Nanobody design review: a NifU C-terminal domain target

The starting design was a 113-residue nanobody (VHH) modelled against the NIF system FeS cluster assembly NifU C-terminal domain-containing protein from unclassified Flavobacteriales.

Starting nanobody: DVQLQASGGGSVQAGGSLRLSCVASQNISDFALLGWYRQVPGSQRERVALIFFGVIDYAGSVEGRFTISRDNAKNSIYLQMNNLKPEDSAVYYCRARVSDDYWGQGTQVTVSS

Target: MNDSQLLNRINQGLDEVRPYLAKDGGDVTLIKITSDYVVHVRFEGACKTCDVNQMTLKLGIQESVQKFAPEIKSVETIN

Folding the sequences together gives this model.
């Protein structure tokens, strides 16, 4: 697998979500990509005005990442 | 600046159907969140149905009865409301958000027994 190209496409998906998170002072950090194609992220900051529950937020991020990197099986959160 | 125009409200008897429309002044594919909320006087505005990066989320009280959809070519989102109940009576507001948050002017839905 070309790790550089995959990493760039994952970051494209995360970058589409970041403007939404940043309005409330939040961010998302890529922590790791497992060998079975699971992306692990950490949410930064408090979501004071979260419009969606945590599962919908995670699934929305997953959809955005998979749009650019369809080989990714899922996005999971780490605290 | 984004303008949202809501329409399609009205009066209907319980068990009836209505379809709400919301037309945006720019391309709706630019928004992270699109959706419908509702409010009755004296209460806080409540979530009804959202599209968040393509993921659809319904309030439990409307799941199975309401369907949110979008038409990017018409810059529109819709709420198909079936099997309406008197407790669905409210002003319905459409919403679009990425960083900035935009709301429609509201459309009244009144469901009589």
């Amino acid at each position: 697998m070309n790790d550089s190209q995959l990493l760039n496409r994952i970051n494209q998906g995360l970058d589409e979500v970041r403007p939404y998170l940043a309005k409330d002072g939040g961010d998302v950090t890529l922590i790791k990509i497992t060998s079975d194609y699971v992306v692990h992220v950490r949410f930064e900051g408090a979501c004071k005005t979260c419009d969606v529950n945590q599962m919908t937020l995670k699934l929305g991020i997953q959809e955005s990442v998979q749009k650019f990197a369809p080989e990714i099986k899922s996005v999971e959160t780490i605290n | 600046d984004v303008q949202l125009q809501a329409s399609g409200g009205g009066s209907v008897q319980a068990g009836g159907s209505l379809r709400l429309s919301c037309v945006a002044s720019q391309n709706i594919s630019d928004f992270a969140l699109l959706g419908w909320y509702r409010q009755v006087p004296g209460s806080q505005r409540e979530r009804v149905a959202l599209i968040f990066f393509g993921v659809i989320d319904y309030a439990g009280s409307v799941e199975g009865r309401f369907t949110i959809s979008r038409d990017n070519a018409k810059n529109s989102i819709y709420l198909q409301m079936n099997n309406l109940k008197p407790e669905d009576s409210a002003v319905y507001y459409c919403r679009a958000r990425v960083s900035d948050d935009y709301w429609g002017q509201g459309t009244q839905v009144t469901v009589s027994s």

Numbering runs sequentially along each chain, without an antibody scheme. The binder's CDR2 laid Phe52, Phe53 and Val55 across a helical target surface that included Val17, Tyr20, Leu59 and Gly60. In CDR1, Ala32 and Leu33 rested on target Tyr20, while CDR3 formed salt bridges to target Lys23, Asp24 and Asp51. All structures and outcomes here were computed from predicted interfaces, and none was measured.

1. The first round put arginine in place of CDR2's Phe52, whose ring lay against target Tyr20, Val52, Thr56, Leu57 and Gly60. This was predicted to diminish binding sharply, leaving the starting design as the running best. No reliable pose emerged, probably because a charged side chain suited this largely nonpolar patch poorly.

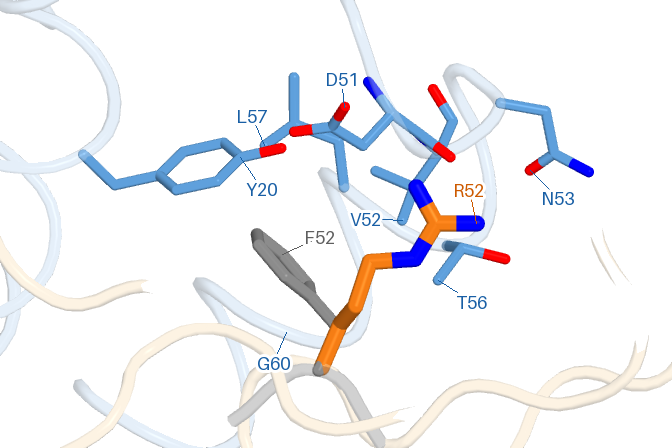
Arginine (orange) in place of Phe52 (gray), overlaid on the earlier pose, with target residues including Tyr20, Val52 and Leu57 in blue. Throughout, dashed lines are the polar contacts of just the one model drawn; the text follows the consensus of the predictions, so the two can differ.

2. Isoleucine went in place of CDR2's Val55, which touched target Leu59. Predicted binding was essentially unchanged, and valine stayed. The larger side chain also reached target Thr56, apparently to little effect.

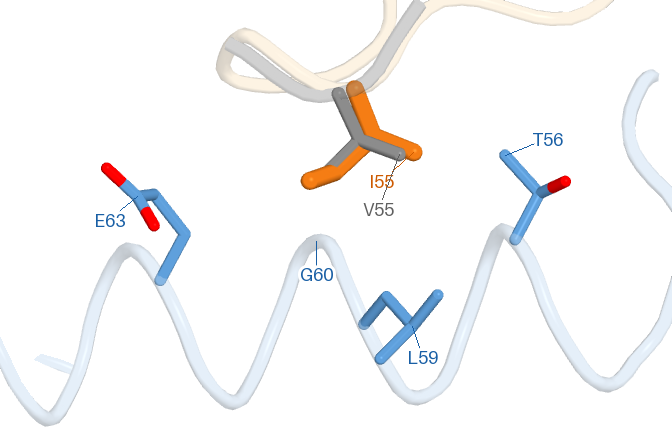
Isoleucine in place of Val55, near target Thr56 and Leu59.

3. Glutamine was tried in place of CDR3's Val98, which grazed target Pro19 and Tyr20. The substitution was predicted to boost binding and entered the running best. Glutamine made no consistent contact itself, but binder Phe53 reached target Tyr20, and hydrogen bonds linked binder Asp57 to target Thr56 and the binder's Ser99 backbone to target Lys23. Binder Arg97 stopped packing against that lysine. The benefit was probably indirect.

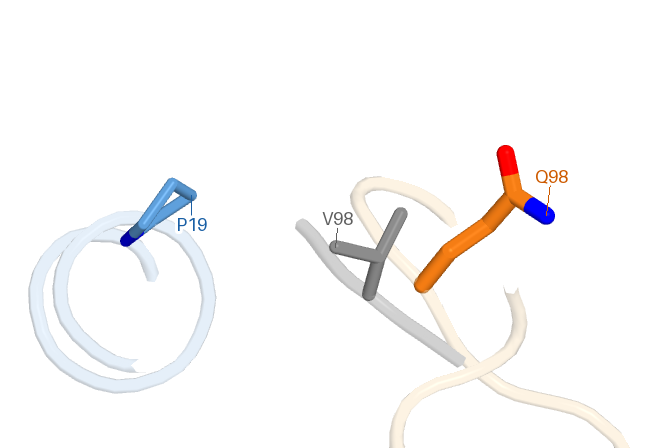
Glutamine in place of Val98, near target Pro19.

4. This round put asparagine in place of CDR3's Asp100, a salt-bridge partner of target Lys23. Binding was predicted to hold level, so aspartate remained. The bridge disappeared, as did both hydrogen bonds from round 3, suggesting that none was essential.

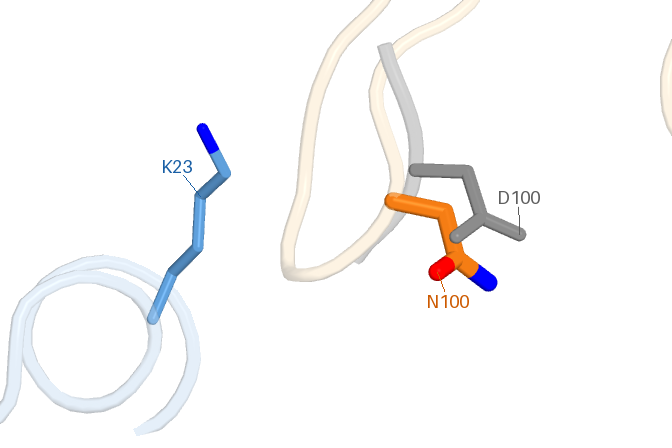
Asparagine in place of Asp100, with target Lys23.

5. Glutamate went in place of CDR3's Arg97, which rested on target Tyr20 and bridged to target Asp24 and Asp51. The charge reversal was predicted to diminish binding and was dropped. Glutamate kept the tyrosine contact and paired with target Lys23, but a negative charge near two aspartates was probably unfavorable.

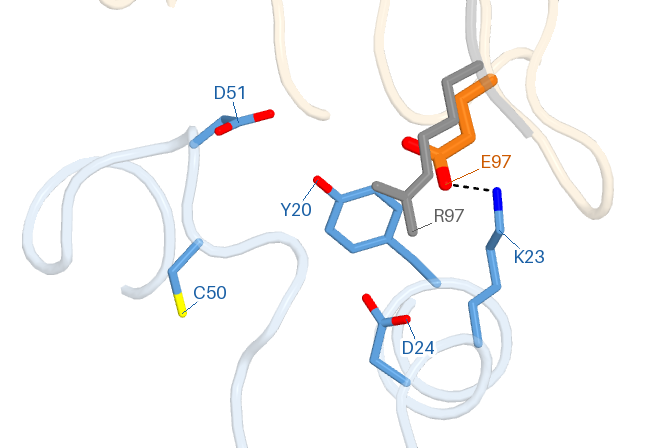
Glutamate in place of Arg97, among target Tyr20, Lys23, Asp24 and Asp51.

6. Isoleucine was tried in place of binder Phe52, on the patch spanning target Tyr20, Val52 and Leu57. Predicted binding fell steeply, and phenylalanine stayed. The variant found no dependable pose. Since arginine had also failed, the site probably needed the broad, flat ring as well as hydrophobicity.

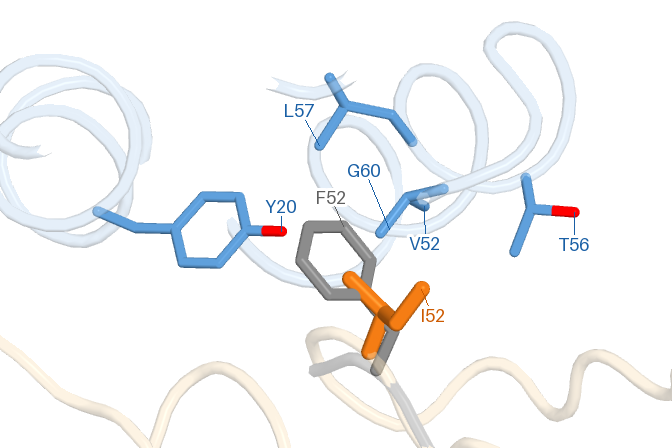
Isoleucine in place of Phe52, with target Tyr20, Val52 and Leu57.

7. Next came isoleucine in place of CDR1's Leu33, then in contact with target Asp51. It was predicted to diminish binding greatly and was discarded. The complex could not be modelled with confidence; branching closer to the backbone may have spoiled the fit.

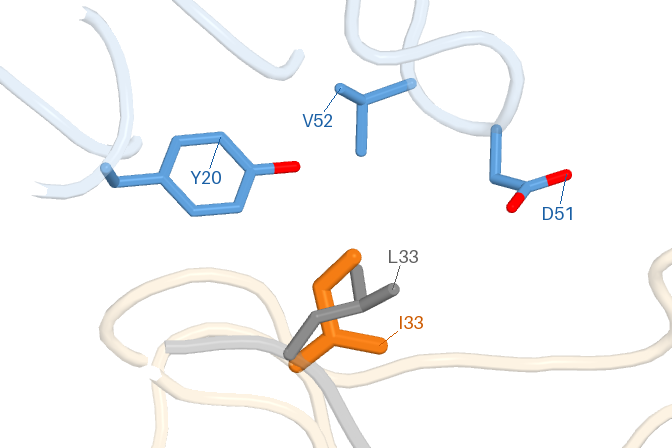
Isoleucine in place of Leu33, near target Tyr20, Asp51 and Val52.

8. Lysine went in place of the same binder Leu33, beside target Asp51. A large loss of binding was predicted, so leucine remained. Despite the nearby negative charge, no reliable pose formed. Both results at this position suggested a need for leucine's particular shape.

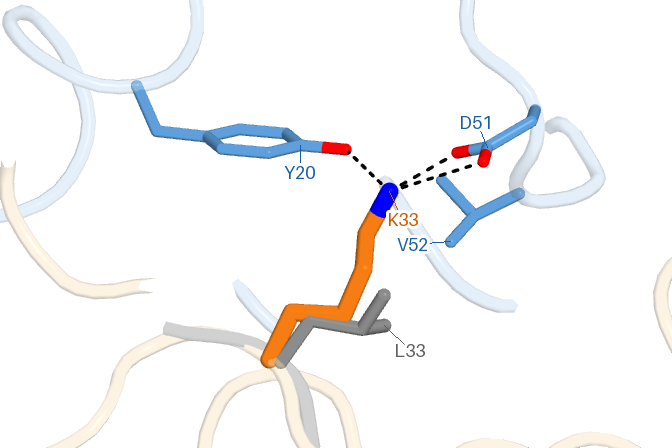
Lysine in place of Leu33, near target Tyr20, Asp51 and Val52.

9. This round put glutamate in place of CDR2's Asp57, which hydrogen-bonded to target Thr56. Predicted to boost binding, it joined Gln98 in the running best. Glutamate kept that bond, added bonds to the side chain and backbone of target Asn53, and packed against both residues. Its extra methylene probably brought the target loop within reach.

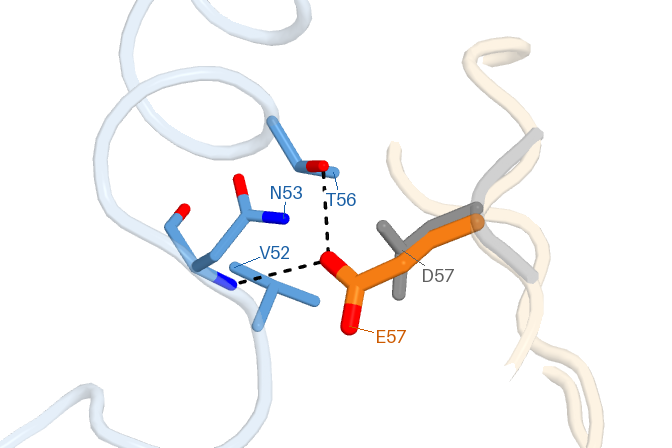
Glutamate in place of Asp57, with target Val52, Asn53 and Thr56.

10. Leucine was tried in place of CDR2's Phe53, which lay against target Glu16, Val17 and Gly60. The substitution was predicted to boost binding and was carried forward. Leucine retained the latter two contacts. Binder Gln98 bonded to the backbone of target Glu16 and, with Ser99, met target Pro19, while binder Asp100 lost its salt bridge. The smaller side chain may have let CDR3 settle differently.

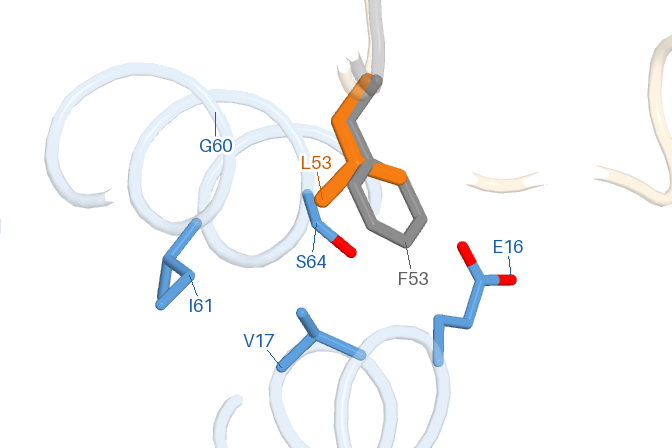
Leucine in place of Phe53, near target Glu16, Val17 and Gly60.

11. Glycine went in place of CDR3's Arg95, which formed a salt bridge with target Asp51. Predicted binding scarcely moved, and arginine stayed. That bridge vanished, along with binder Arg97's bridge to target Asp24, but binder Tyr37 and Leu50 engaged target Asp51, perhaps compensating.

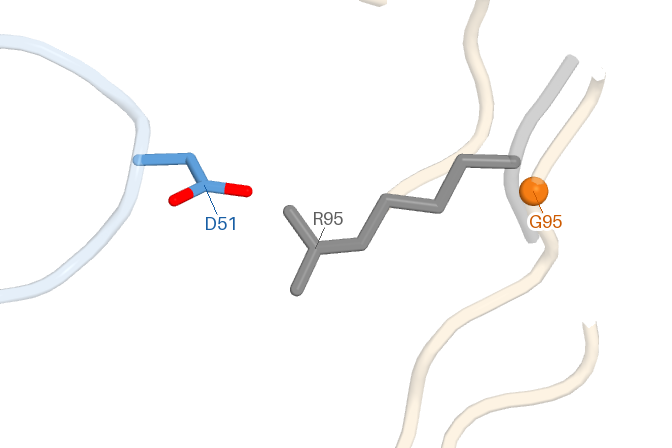
Glycine in place of Arg95, with target Asp51.

12. Next came tyrosine in place of binder Arg97, which touched target Tyr20 and Lys23 and bridged to target Asp24 and Asp51. This was predicted to diminish binding severely and was rejected. Tyrosine kept the packing and bonded to the backbone of target Pro19, but both bridges and binder Gln98's contacts were lost. The rigid ring may have displaced the loop.

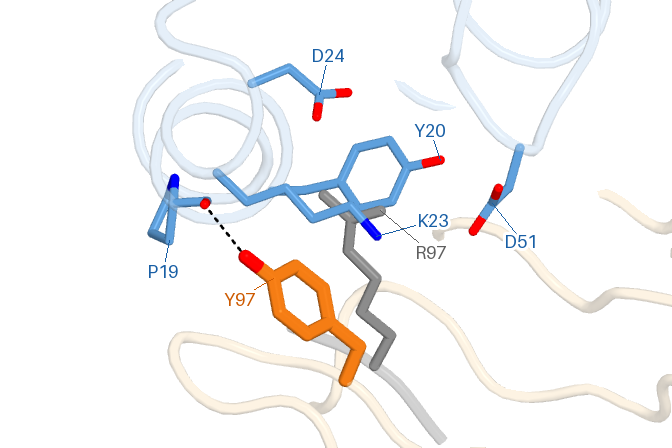
Tyrosine in place of Arg97, among target Pro19, Tyr20, Lys23 and Asp24.

13. Glycine was tried in place of binder Arg97, the partner of those same two target aspartates. Binding was predicted to stay about the same, and the running best stood. Glycine only brushed target Tyr20 and Lys23, while binder Tyr37 and Arg47 met target Asp51. Lost bridges alone therefore seemed unlikely to explain the glutamate and tyrosine results.

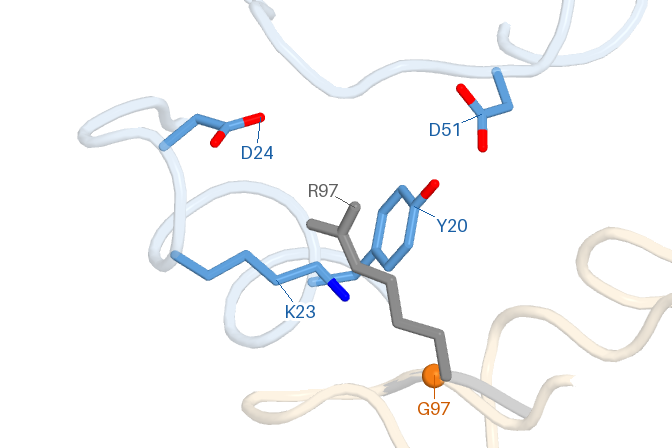
Glycine in place of Arg97, with target Tyr20, Lys23, Asp24 and Asp51.

14. Tryptophan went in place of CDR3's Ser99, which touched target Pro19. The prediction showed no clear change in binding, so serine remained. The ring also covered target Ala22 and Lys23, but that extra surface apparently offered little.

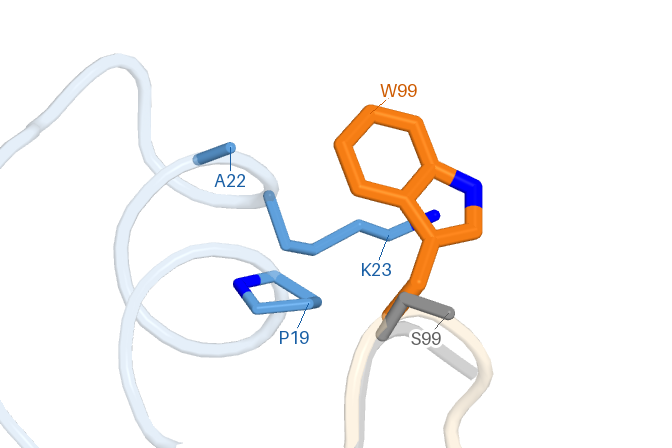
Tryptophan in place of Ser99, near target Pro19, Ala22 and Lys23.

15. This round put glycine in place of CDR2's Leu50, which only skimmed target Asp51 and Val52. It was predicted to diminish binding sharply and was set aside. Glycine made no lasting contact, and binder Glu57 lost its packing against target Val52 and Asn53. Leucine probably supported neighboring interface residues.

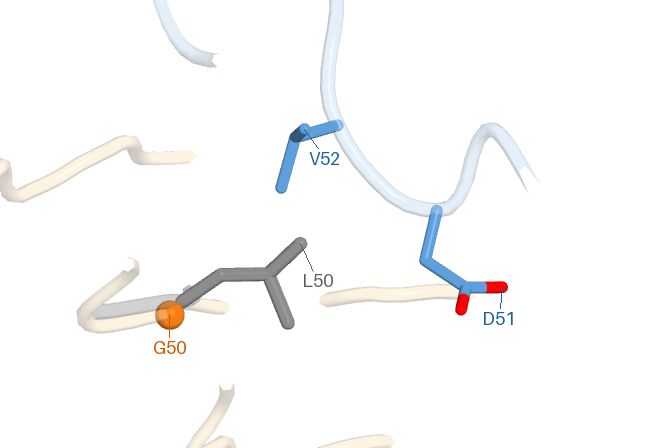
Glycine in place of Leu50, near target Asp51 and Val52.

16. Lysine was tried in place of binder Arg97, which bonded to the backbone of target Tyr20 besides its packing and salt bridges. A boost in binding was predicted, and the running best took the lysine. It lost the backbone bond but still touched target Tyr20 and Lys23 and bridged to both aspartates. Framework Arg47 gained a bond to the backbone of target Asp51. The slimmer cation may have fitted more easily, though the contacts did not settle why.

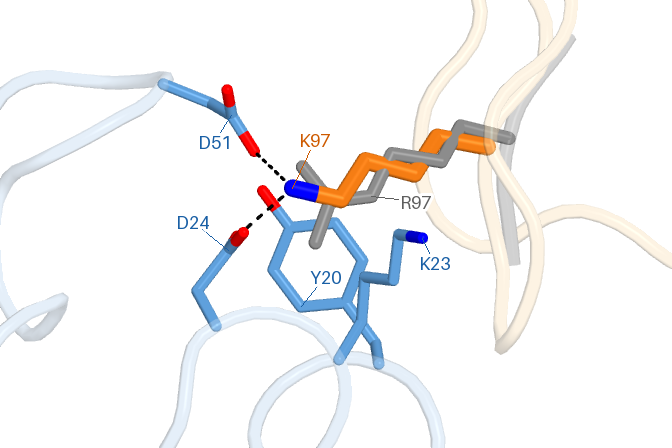
Lysine in place of Arg97, among target Tyr20, Lys23, Asp24 and Asp51.

17. Glycine went in place of CDR2's Leu53, which sat against target Val17 and Gly60. Predicted binding dropped heavily, so leucine stayed. Glycine scarcely reached target Gly60 and Glu63, and binder Phe52 lost contact with target Val52. New packing by binder Leu50 and Val55 apparently could not replace the missing side chain.

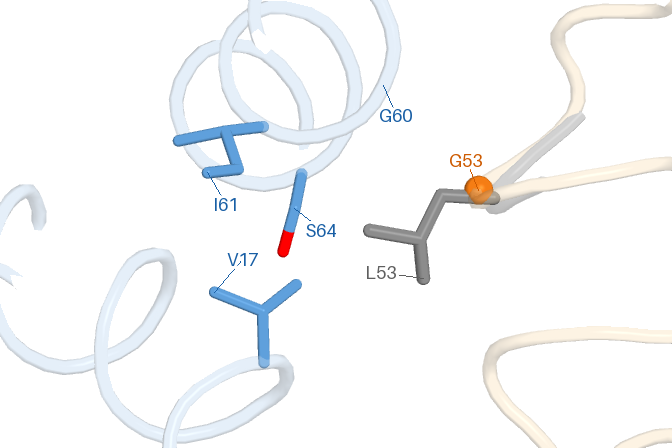
Glycine in place of Leu53, near target Val17 and Gly60.

18. Tyrosine was tried in place of binder Leu53, over target Val17 and Gly60. It was predicted to diminish binding greatly and was not kept. Tyrosine preserved both contacts and bonded to the backbone of target Glu16, so the contacts did not explain the loss. Crowding or partial burial of the hydroxyl was a possible cause.

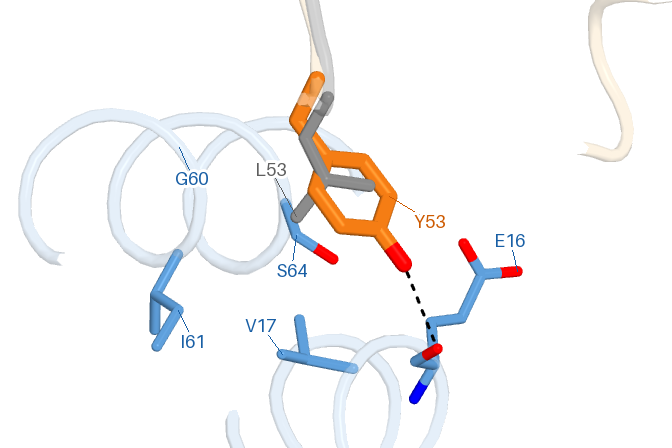
Tyrosine in place of Leu53, with target Glu16, Val17 and Gly60.

The best design overall came from round 16. It carried leucine in place of Phe53, glutamate in place of Asp57, lysine in place of Arg97 and glutamine in place of Val98. Together these were predicted to boost binding far above the start, with a confidently modelled interface.

Final nanobody: DVQLQASGGGSVQAGGSLRLSCVASQNISDFALLGWYRQVPGSQRERVALIFLGVIEYAGSVEGRFTISRDNAKNSIYLQMNNLKPEDSAVYYCRAKQSDDYWGQGTQVTVSS

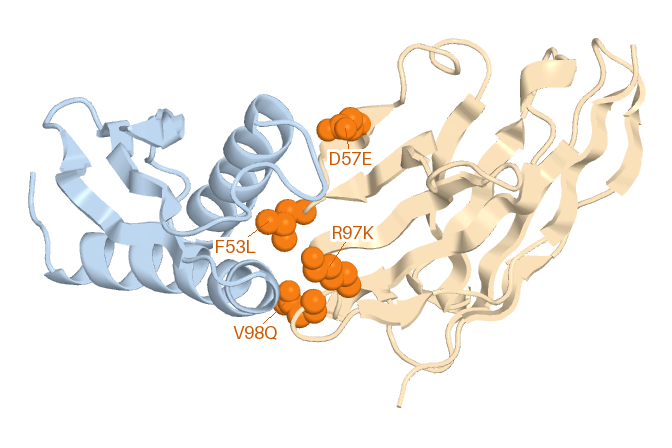
The final complex, with the target pale blue, the binder pale orange and the substituted side chains as orange spheres.

The predictions favored a closely fitted nonpolar core on the binder: Phe52 on the patch around target Tyr20 and Leu57, Leu33 beside target Tyr20 and Asp51, a medium-sized aliphatic residue at 53, and Leu50 as likely support. Around that core they favored glutamate at 57 to reach target Asn53, lysine at 97 facing target Asp24 and Asp51, and glutamine at 98. Extra bulk at binder positions 55 and 99 brought no predicted gain, and the salt bridges from 95 and 100 were individually dispensable. The models disfavored arginine or isoleucine at binder position 52, isoleucine or lysine at 33, glycine at 50 or 53, tyrosine at 53 or 97, and a negative charge at 97.